# Tuning a helical minibinder against a YdhG-like protein

The target is a YdhG-like domain-containing protein from Gammaproteobacteria, possibly a single domain of it.

Target sequence: MKPTIESYLASLADDRQPAMTKLRSAIVNNLPSGFEEIMENMPSYVVPLSLFPAGYHCTPNTPLPFISFASQKNFVALYHFGMYADQELKDWFVAEYPKHMKTKLDMGKSCVRFKKPDQIPFELIAELAARRTVDEWLACYQNVKPR

The site combines aromatic side chains (Y79 on a strand, F81 and Y84 in helices) with surrounding stretches that include N41–M42, Y56–T59, Q72–K73 and K109–C111. The 65-residue binder meets it mainly with helix 3, assisted by helix 1 and the following loop.

Starting binder: DERILKMLESIFEIIENNRDSYPDKEELIDDMMSTARRLYKAYKKGDDDIIDEVRELYMAVKIQL

Every structure and verdict here comes from computation, not from the bench. Each mutant is built on the current lead and compared with it. Replacements are always in the binder, and because they come in groups, none can take sole credit or blame.

## 1. Positions 22, 62 and 64

Y22→H, K62→N and Q64→E likely make a far looser binder. The starting residues hydrogen-bond to target H57, form a salt bridge with target E40 and bond to the target's K109 backbone, respectively. The mutant finds no reliable pose, perhaps partly because it loses the charge that complements E40.

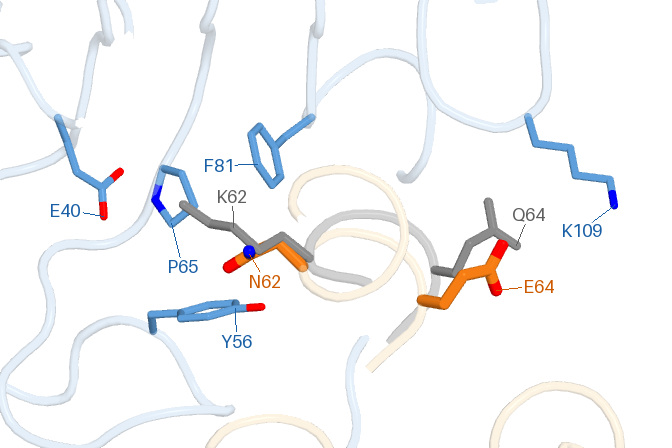
K62→N and Q64→E, laid onto the earlier pose near target E40, Y56, F81 and K109, with old side chains gray, new ones orange and target residues blue. In every panel, a dashed line is a polar contact in that particular model; the text counts only contacts that most of the models share.

## 2. Positions 55 and 65

The predicted verdict on R55→S with L65→Q is strongly destabilizing for binding. Arginine lies against target M42, A70 and Q72 and hydrogen-bonds to Q72; serine seems too short to do more than graze the surface. Binder Q65 keeps the backbone bond to target H57.

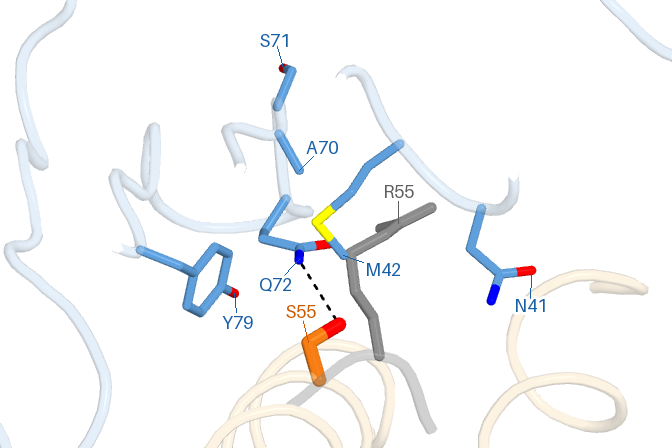
R55→S beside target M42, A70, Q72 and Y79.

## 3. Positions 60 and 65

With A60→S and L65→M installed, the binder is predicted to be superior, and it becomes the current lead. The contacts do not explain the gain: position 60 still only brushes target S110, and position 65 still bonds to target H57 through its backbone.

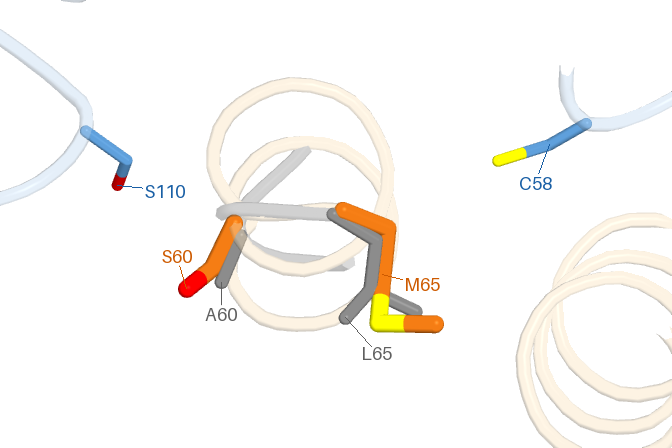
L65→M and A60→S near target C58 and S110.

## 4. Positions 7, 18 and 63

M7→F, N18→D and I63→T likely loosen binding greatly, and no dependable pose emerges. In the lead, M7 touches target N41, N18 bonds to target C58 and R147, and I63 nestles against target Y79, F81, Y84 and S110. A smaller, polar threonine probably suits that aromatic patch poorly.

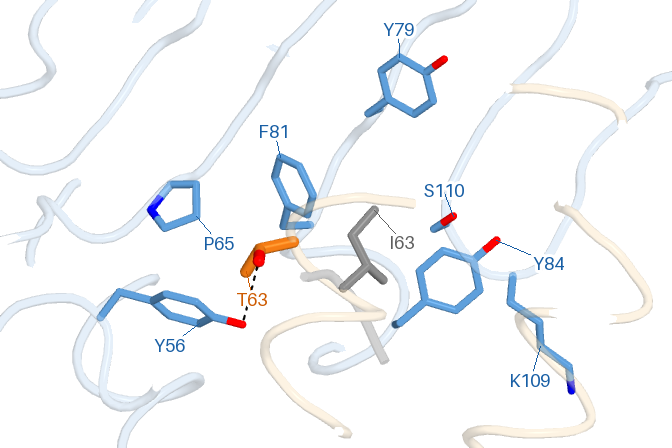
I63→T among target Y79, F81, Y84 and S110.

## 5. Positions 56 and 58

E56→R with Y58→F is computed to be severely destabilizing for binding. The hydrogen bonds from binder E56 to target Y79 and from binder Y58 to target E40 vanish, and the binder docks differently. Reversing a charge and deleting a hydroxyl plausibly removes the groups that oriented it.

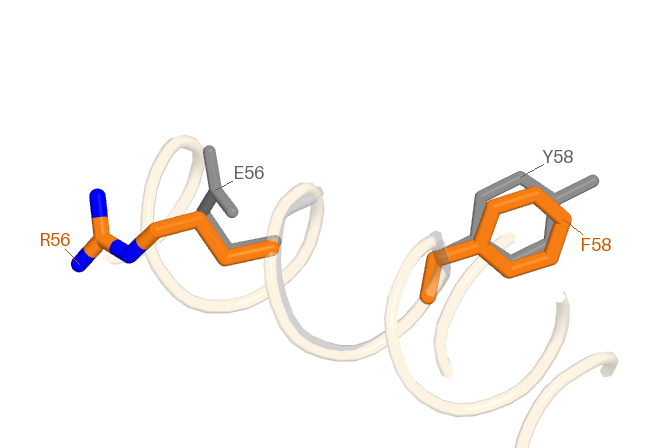
E56→R and Y58→F, with the earlier binder laid onto the mutant's pose and no target residue near enough to draw.

## 6. Positions 58 and 63

With Y58→F and I63→N in place, expect a far inferior binder, whose placement is uncertain. Phenylalanine cannot supply tyrosine's bond to target E40, and asparagine would put an amide where isoleucine meets the target's aromatic rings.

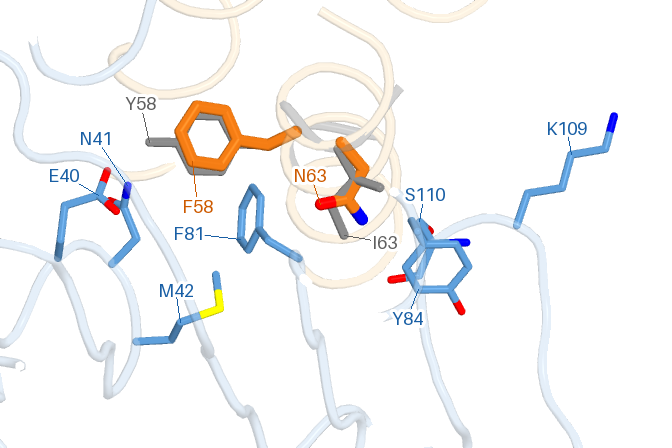
I63→N and Y58→F on the earlier pose, near target E40, M42, F81 and Y84.

## 7. Positions 14, 56 and 59

I14→Y, E56→F and M59→V likely give a much looser binder, with no trustworthy pose. The original residues touch target C58, bond to target Y79 and span target M42, Y79 and F81, respectively. The new rings may crowd their neighbors, while valine lacks methionine's reach.

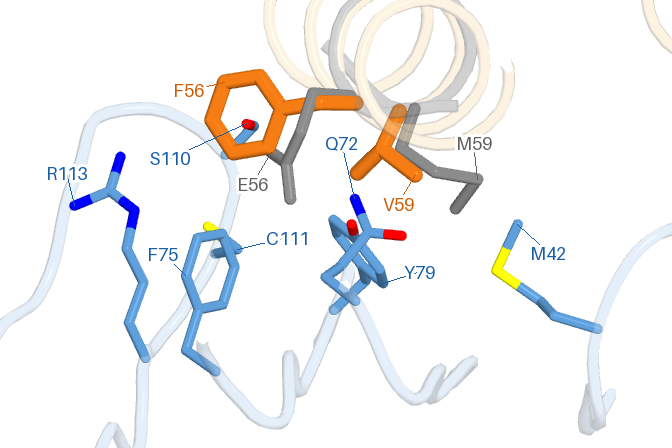
E56→F and M59→V on the earlier pose, near target M42, F75 and Y79.

## 8. Positions 18 and 55

N18→H with R55→K is predicted to stabilize binding, and both join the current lead. Histidine keeps asparagine's bond to the target's C58 backbone, though not the one to target R147. Lysine stays against target M42 and trades the bond to Q72 for one to the N41 backbone. A long, basic side chain may therefore have more than one useful perch here.

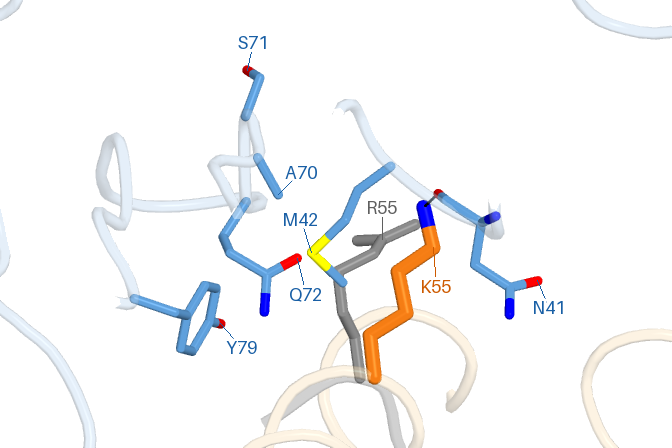
R55→K beside target N41, M42 and Q72.

## 9. Positions 7 and 64

With M7→Q and Q64→L installed, the modelled binder is far inferior. Position 7 still touches target N41, but leucine has no polar group to bond to the target's K109 backbone, a plausible cause. Bonds to target Q72 and Y79 also lapse farther along helix 3.

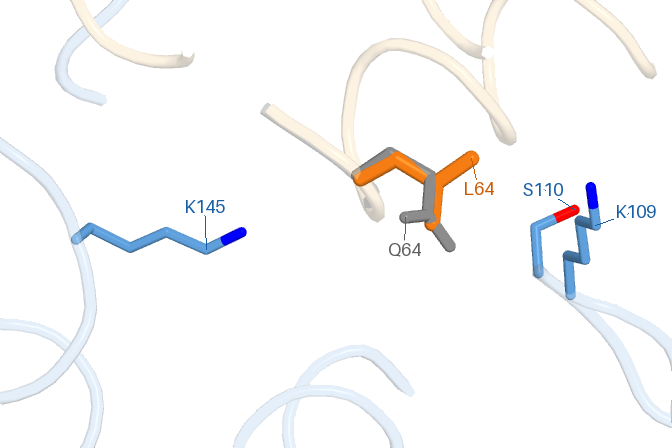
Q64→L near target K109, S110 and K145.

## 10. Positions 18 and 63

H18→V and I63→F likely loosen binding a great deal. Valine touches target C58 without bonding to it. Phenylalanine extends to target H80, but the backbone bond from position 63 to target K145 goes, as does binder K55's bond to target N41. The bulkier ring may shift the helix.

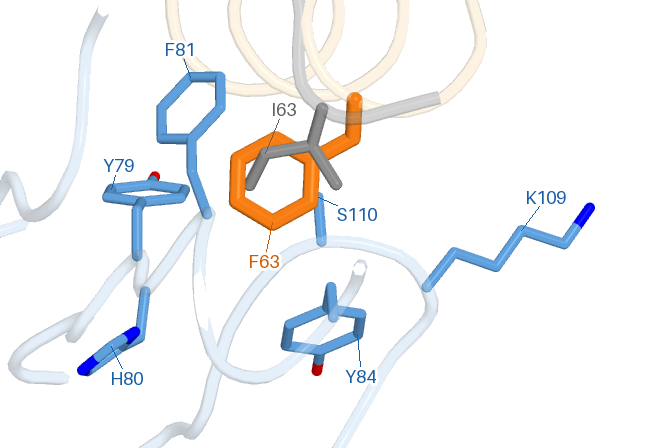
I63→F among target Y79, H80, F81 and Y84.

## 11. Positions 22 and 59

The computed verdict on Y22→I with M59→I is destabilizing for binding. Isoleucine at 59 keeps methionine's partners, target M42, Y79 and F81. The more visible loss is at 22, where tyrosine's bond to target H57 and its contact with target P146 both disappear.

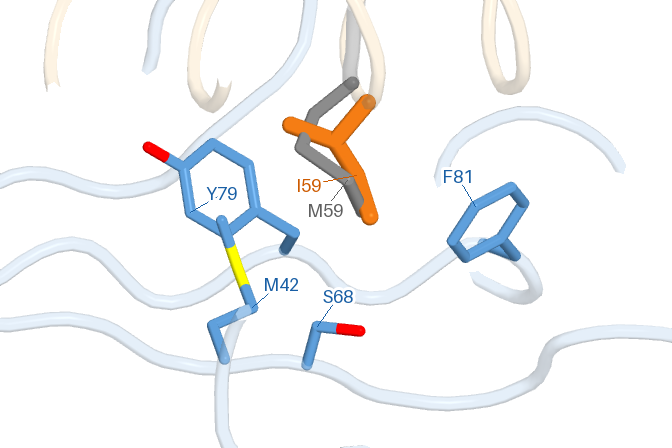
M59→I against target M42, Y79 and F81.

## 12. Positions 52 and 62

With D52→L and K62→E, the binder is expected to be far inferior, and its pose is unresolved. Leucine cannot reproduce aspartate's bond to the target's K73 backbone. Glutamate would face target E40, probably turning lysine's salt bridge into a repulsion.

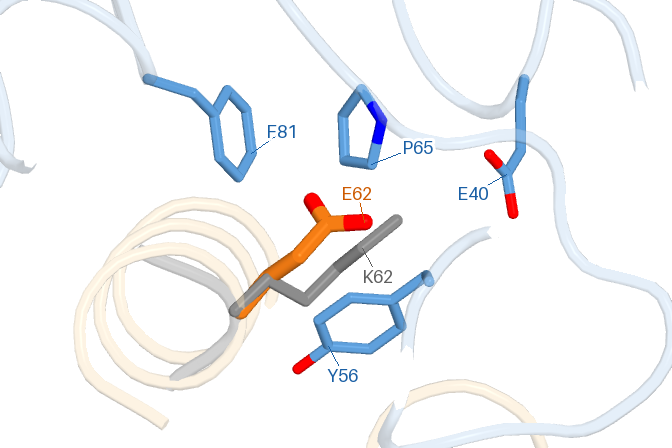
K62→E on the earlier pose, near target E40, Y56 and F81.

## 13. Positions 64 and 65

Q64→L and M65→W likely make a far looser binder. Leucine again forfeits the bond to target K109. Tryptophan preserves the backbone bond to target H57, but binder Y22 loses its own bond to that histidine. A new salt bridge from binder E56 to target R113 apparently cannot compensate.

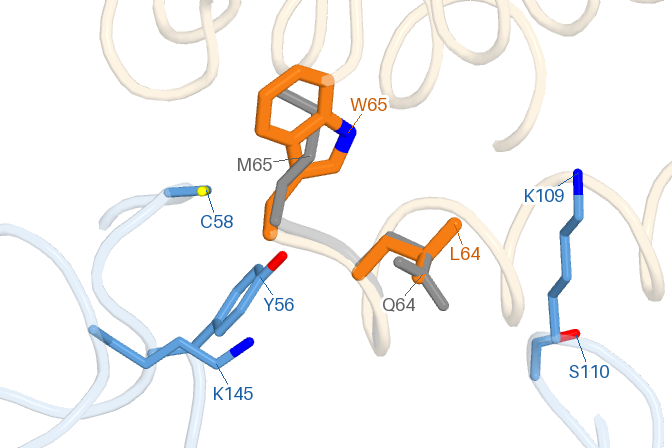
M65→W and Q64→L near target Y56, C58, K109 and K145.

## 14. Positions 56, 63 and 64

E56→D, I63→M and Q64→Y are together predicted to stabilize binding, and this mutant becomes the current lead. Aspartate keeps the bond to target Y79. Methionine holds target F81, Y84 and S110 while releasing Y79 and K145. Tyrosine retains the bond to the target's K109 backbone and also rests against that residue, which may account for the gain.

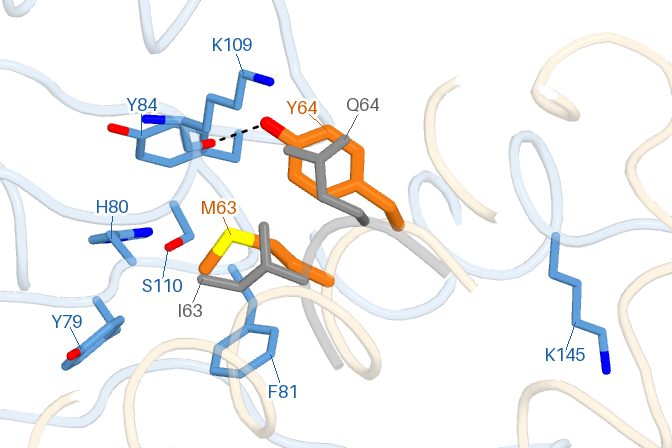
I63→M and Q64→Y near target F81, Y84, K109 and S110.

## 15. Positions 62 and 64

With K62→W and Y64→T installed, the prediction is a much inferior binder. Tryptophan keeps lysine's neighbors, target Y56 and F81, and reaches target T62 and P65 too. Threonine, however, seems too short for target K109 and loses both the bond and the packing.

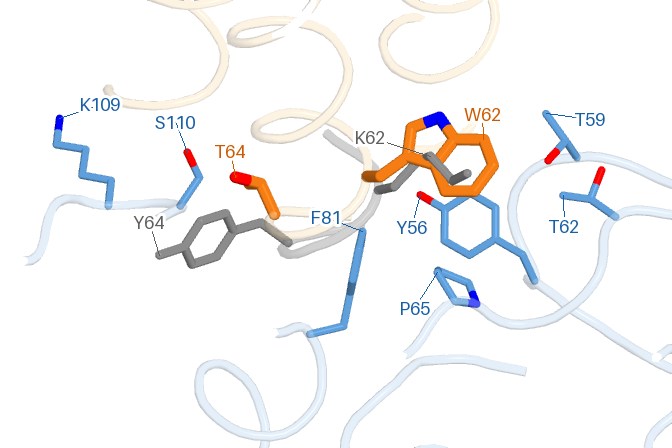
K62→W and Y64→T near target Y56, P65, F81 and K109.

## 16. Positions 59 and 64

M59→L and Y64→D likely weaken binding sharply. Leucine meets the same target residues as methionine, whereas aspartate makes no lasting contact. Suspicion again falls on the lost link to target K109, although leucine may also fit less well.

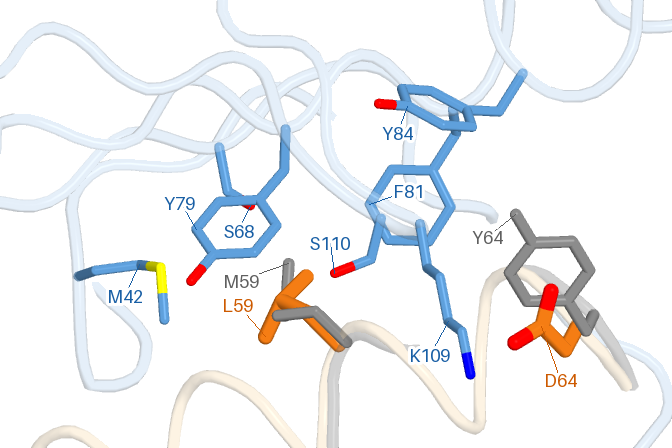
M59→L and Y64→D near target M42, Y79, F81 and K109.

## 17. Positions 52 and 59

D52→E with M59→F is modelled as strongly destabilizing for binding, and no convincing pose forms. The longer acid may overshoot the target's K73 backbone, and a rigid ring may not fit where methionine lies among target M42, Y79 and F81.

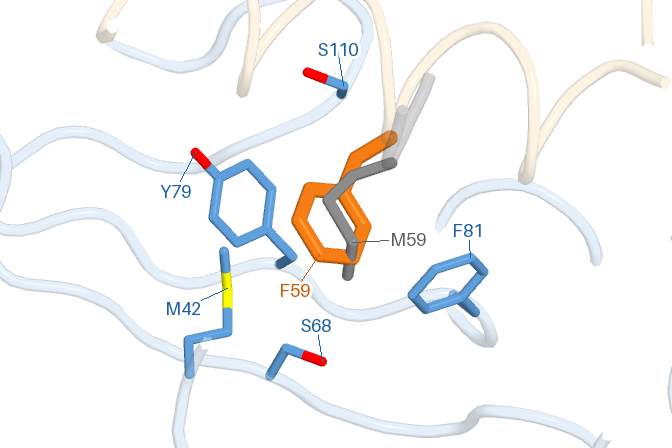
M59→F near target M42, Y79 and F81.

## 18. Positions 18, 62 and 63

With H18→T, K62→R and M63→I, expect a far inferior binder. Arginine adds contact with target P65, and isoleucine, present in earlier leads, restores the backbone bond to target K145. Threonine, like valine before it, touches target C58 without bonding to it. That loss may matter, although binder N17 picks up a similar bond.

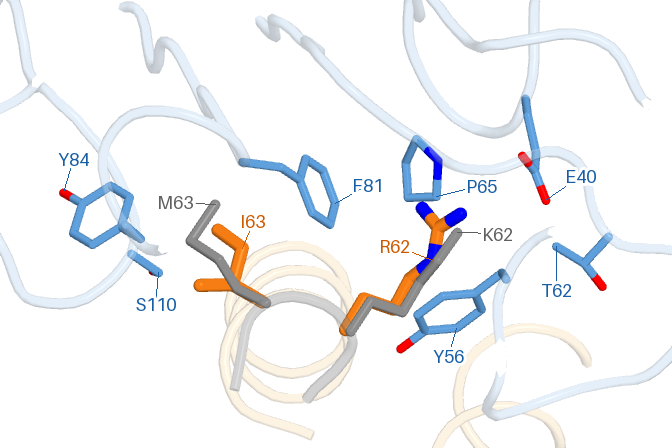
M63→I and K62→R near target Y56, P65, F81 and Y84.

## 19. Positions 22, 56 and 59

Y22→F, D56→E and M59→I likely make a much looser binder. Phenylalanine still touches target P146 but has no hydroxyl for target H57. Glutamate, which bonded to target Y79 in earlier leads, now only skims it. Isoleucine keeps methionine's partners, so the lost hydrogen bonds are the clearer explanation.

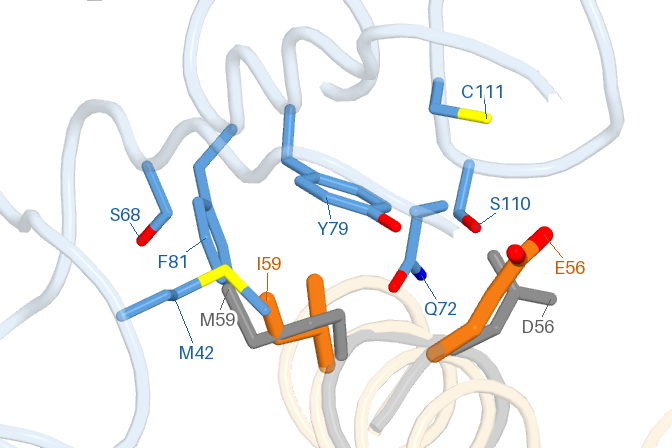
M59→I and D56→E near target M42, Q72, Y79 and F81.

## The resulting binder

Mutant 14 is the best design overall, predicted to bind far better than the start and with a confidently modelled interface. It carries N18→H, R55→K, E56→D, A60→S, I63→M, Q64→Y and L65→M. In its final model, binder S60 also hydrogen-bonds to target S110.

Final binder: DERILKMLESIFEIIENHRDSYPDKEELIDDMMSTARRLYKAYKKGDDDIIDEVKDLYMSVKMYM

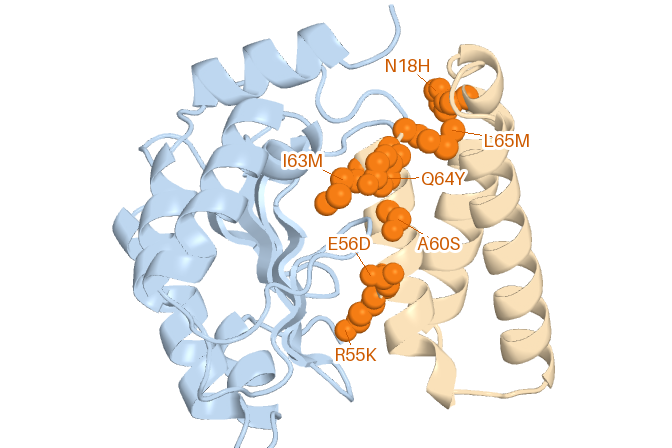
The final complex, with the target pale blue, the binder pale orange and side chains that differ from the start as orange spheres.

## What the target wants

The predictions favor a flexible hydrophobic center on helix 3: methionine at binder position 59 against target M42, Y79 and F81, and methionine or isoleucine at 63 against target F81 and Y84.

Around that center, they favor side chains that can complete specific hydrogen bonds. Binder position 64 prefers tyrosine or glutamine for the target's K109 backbone, 18 histidine or asparagine for the C58 backbone, and 22 tyrosine for H57. Aspartate at 52 serves the target's K73 backbone, and an acid at 56 serves Y79. Long, basic residues suit 55, beside target M42, and lysine suits 62, along target Y56 and F81.

With the caution that no replacement was tested alone, the predictions argue against short or purely aliphatic residues at 64, small polar ones at 63, phenylalanine at 59 or 63, charge reversals at 56 or 62, and removing the hydroxyl at 22 or 58. Touching more of the target does not by itself improve predicted binding when these polar links are given up.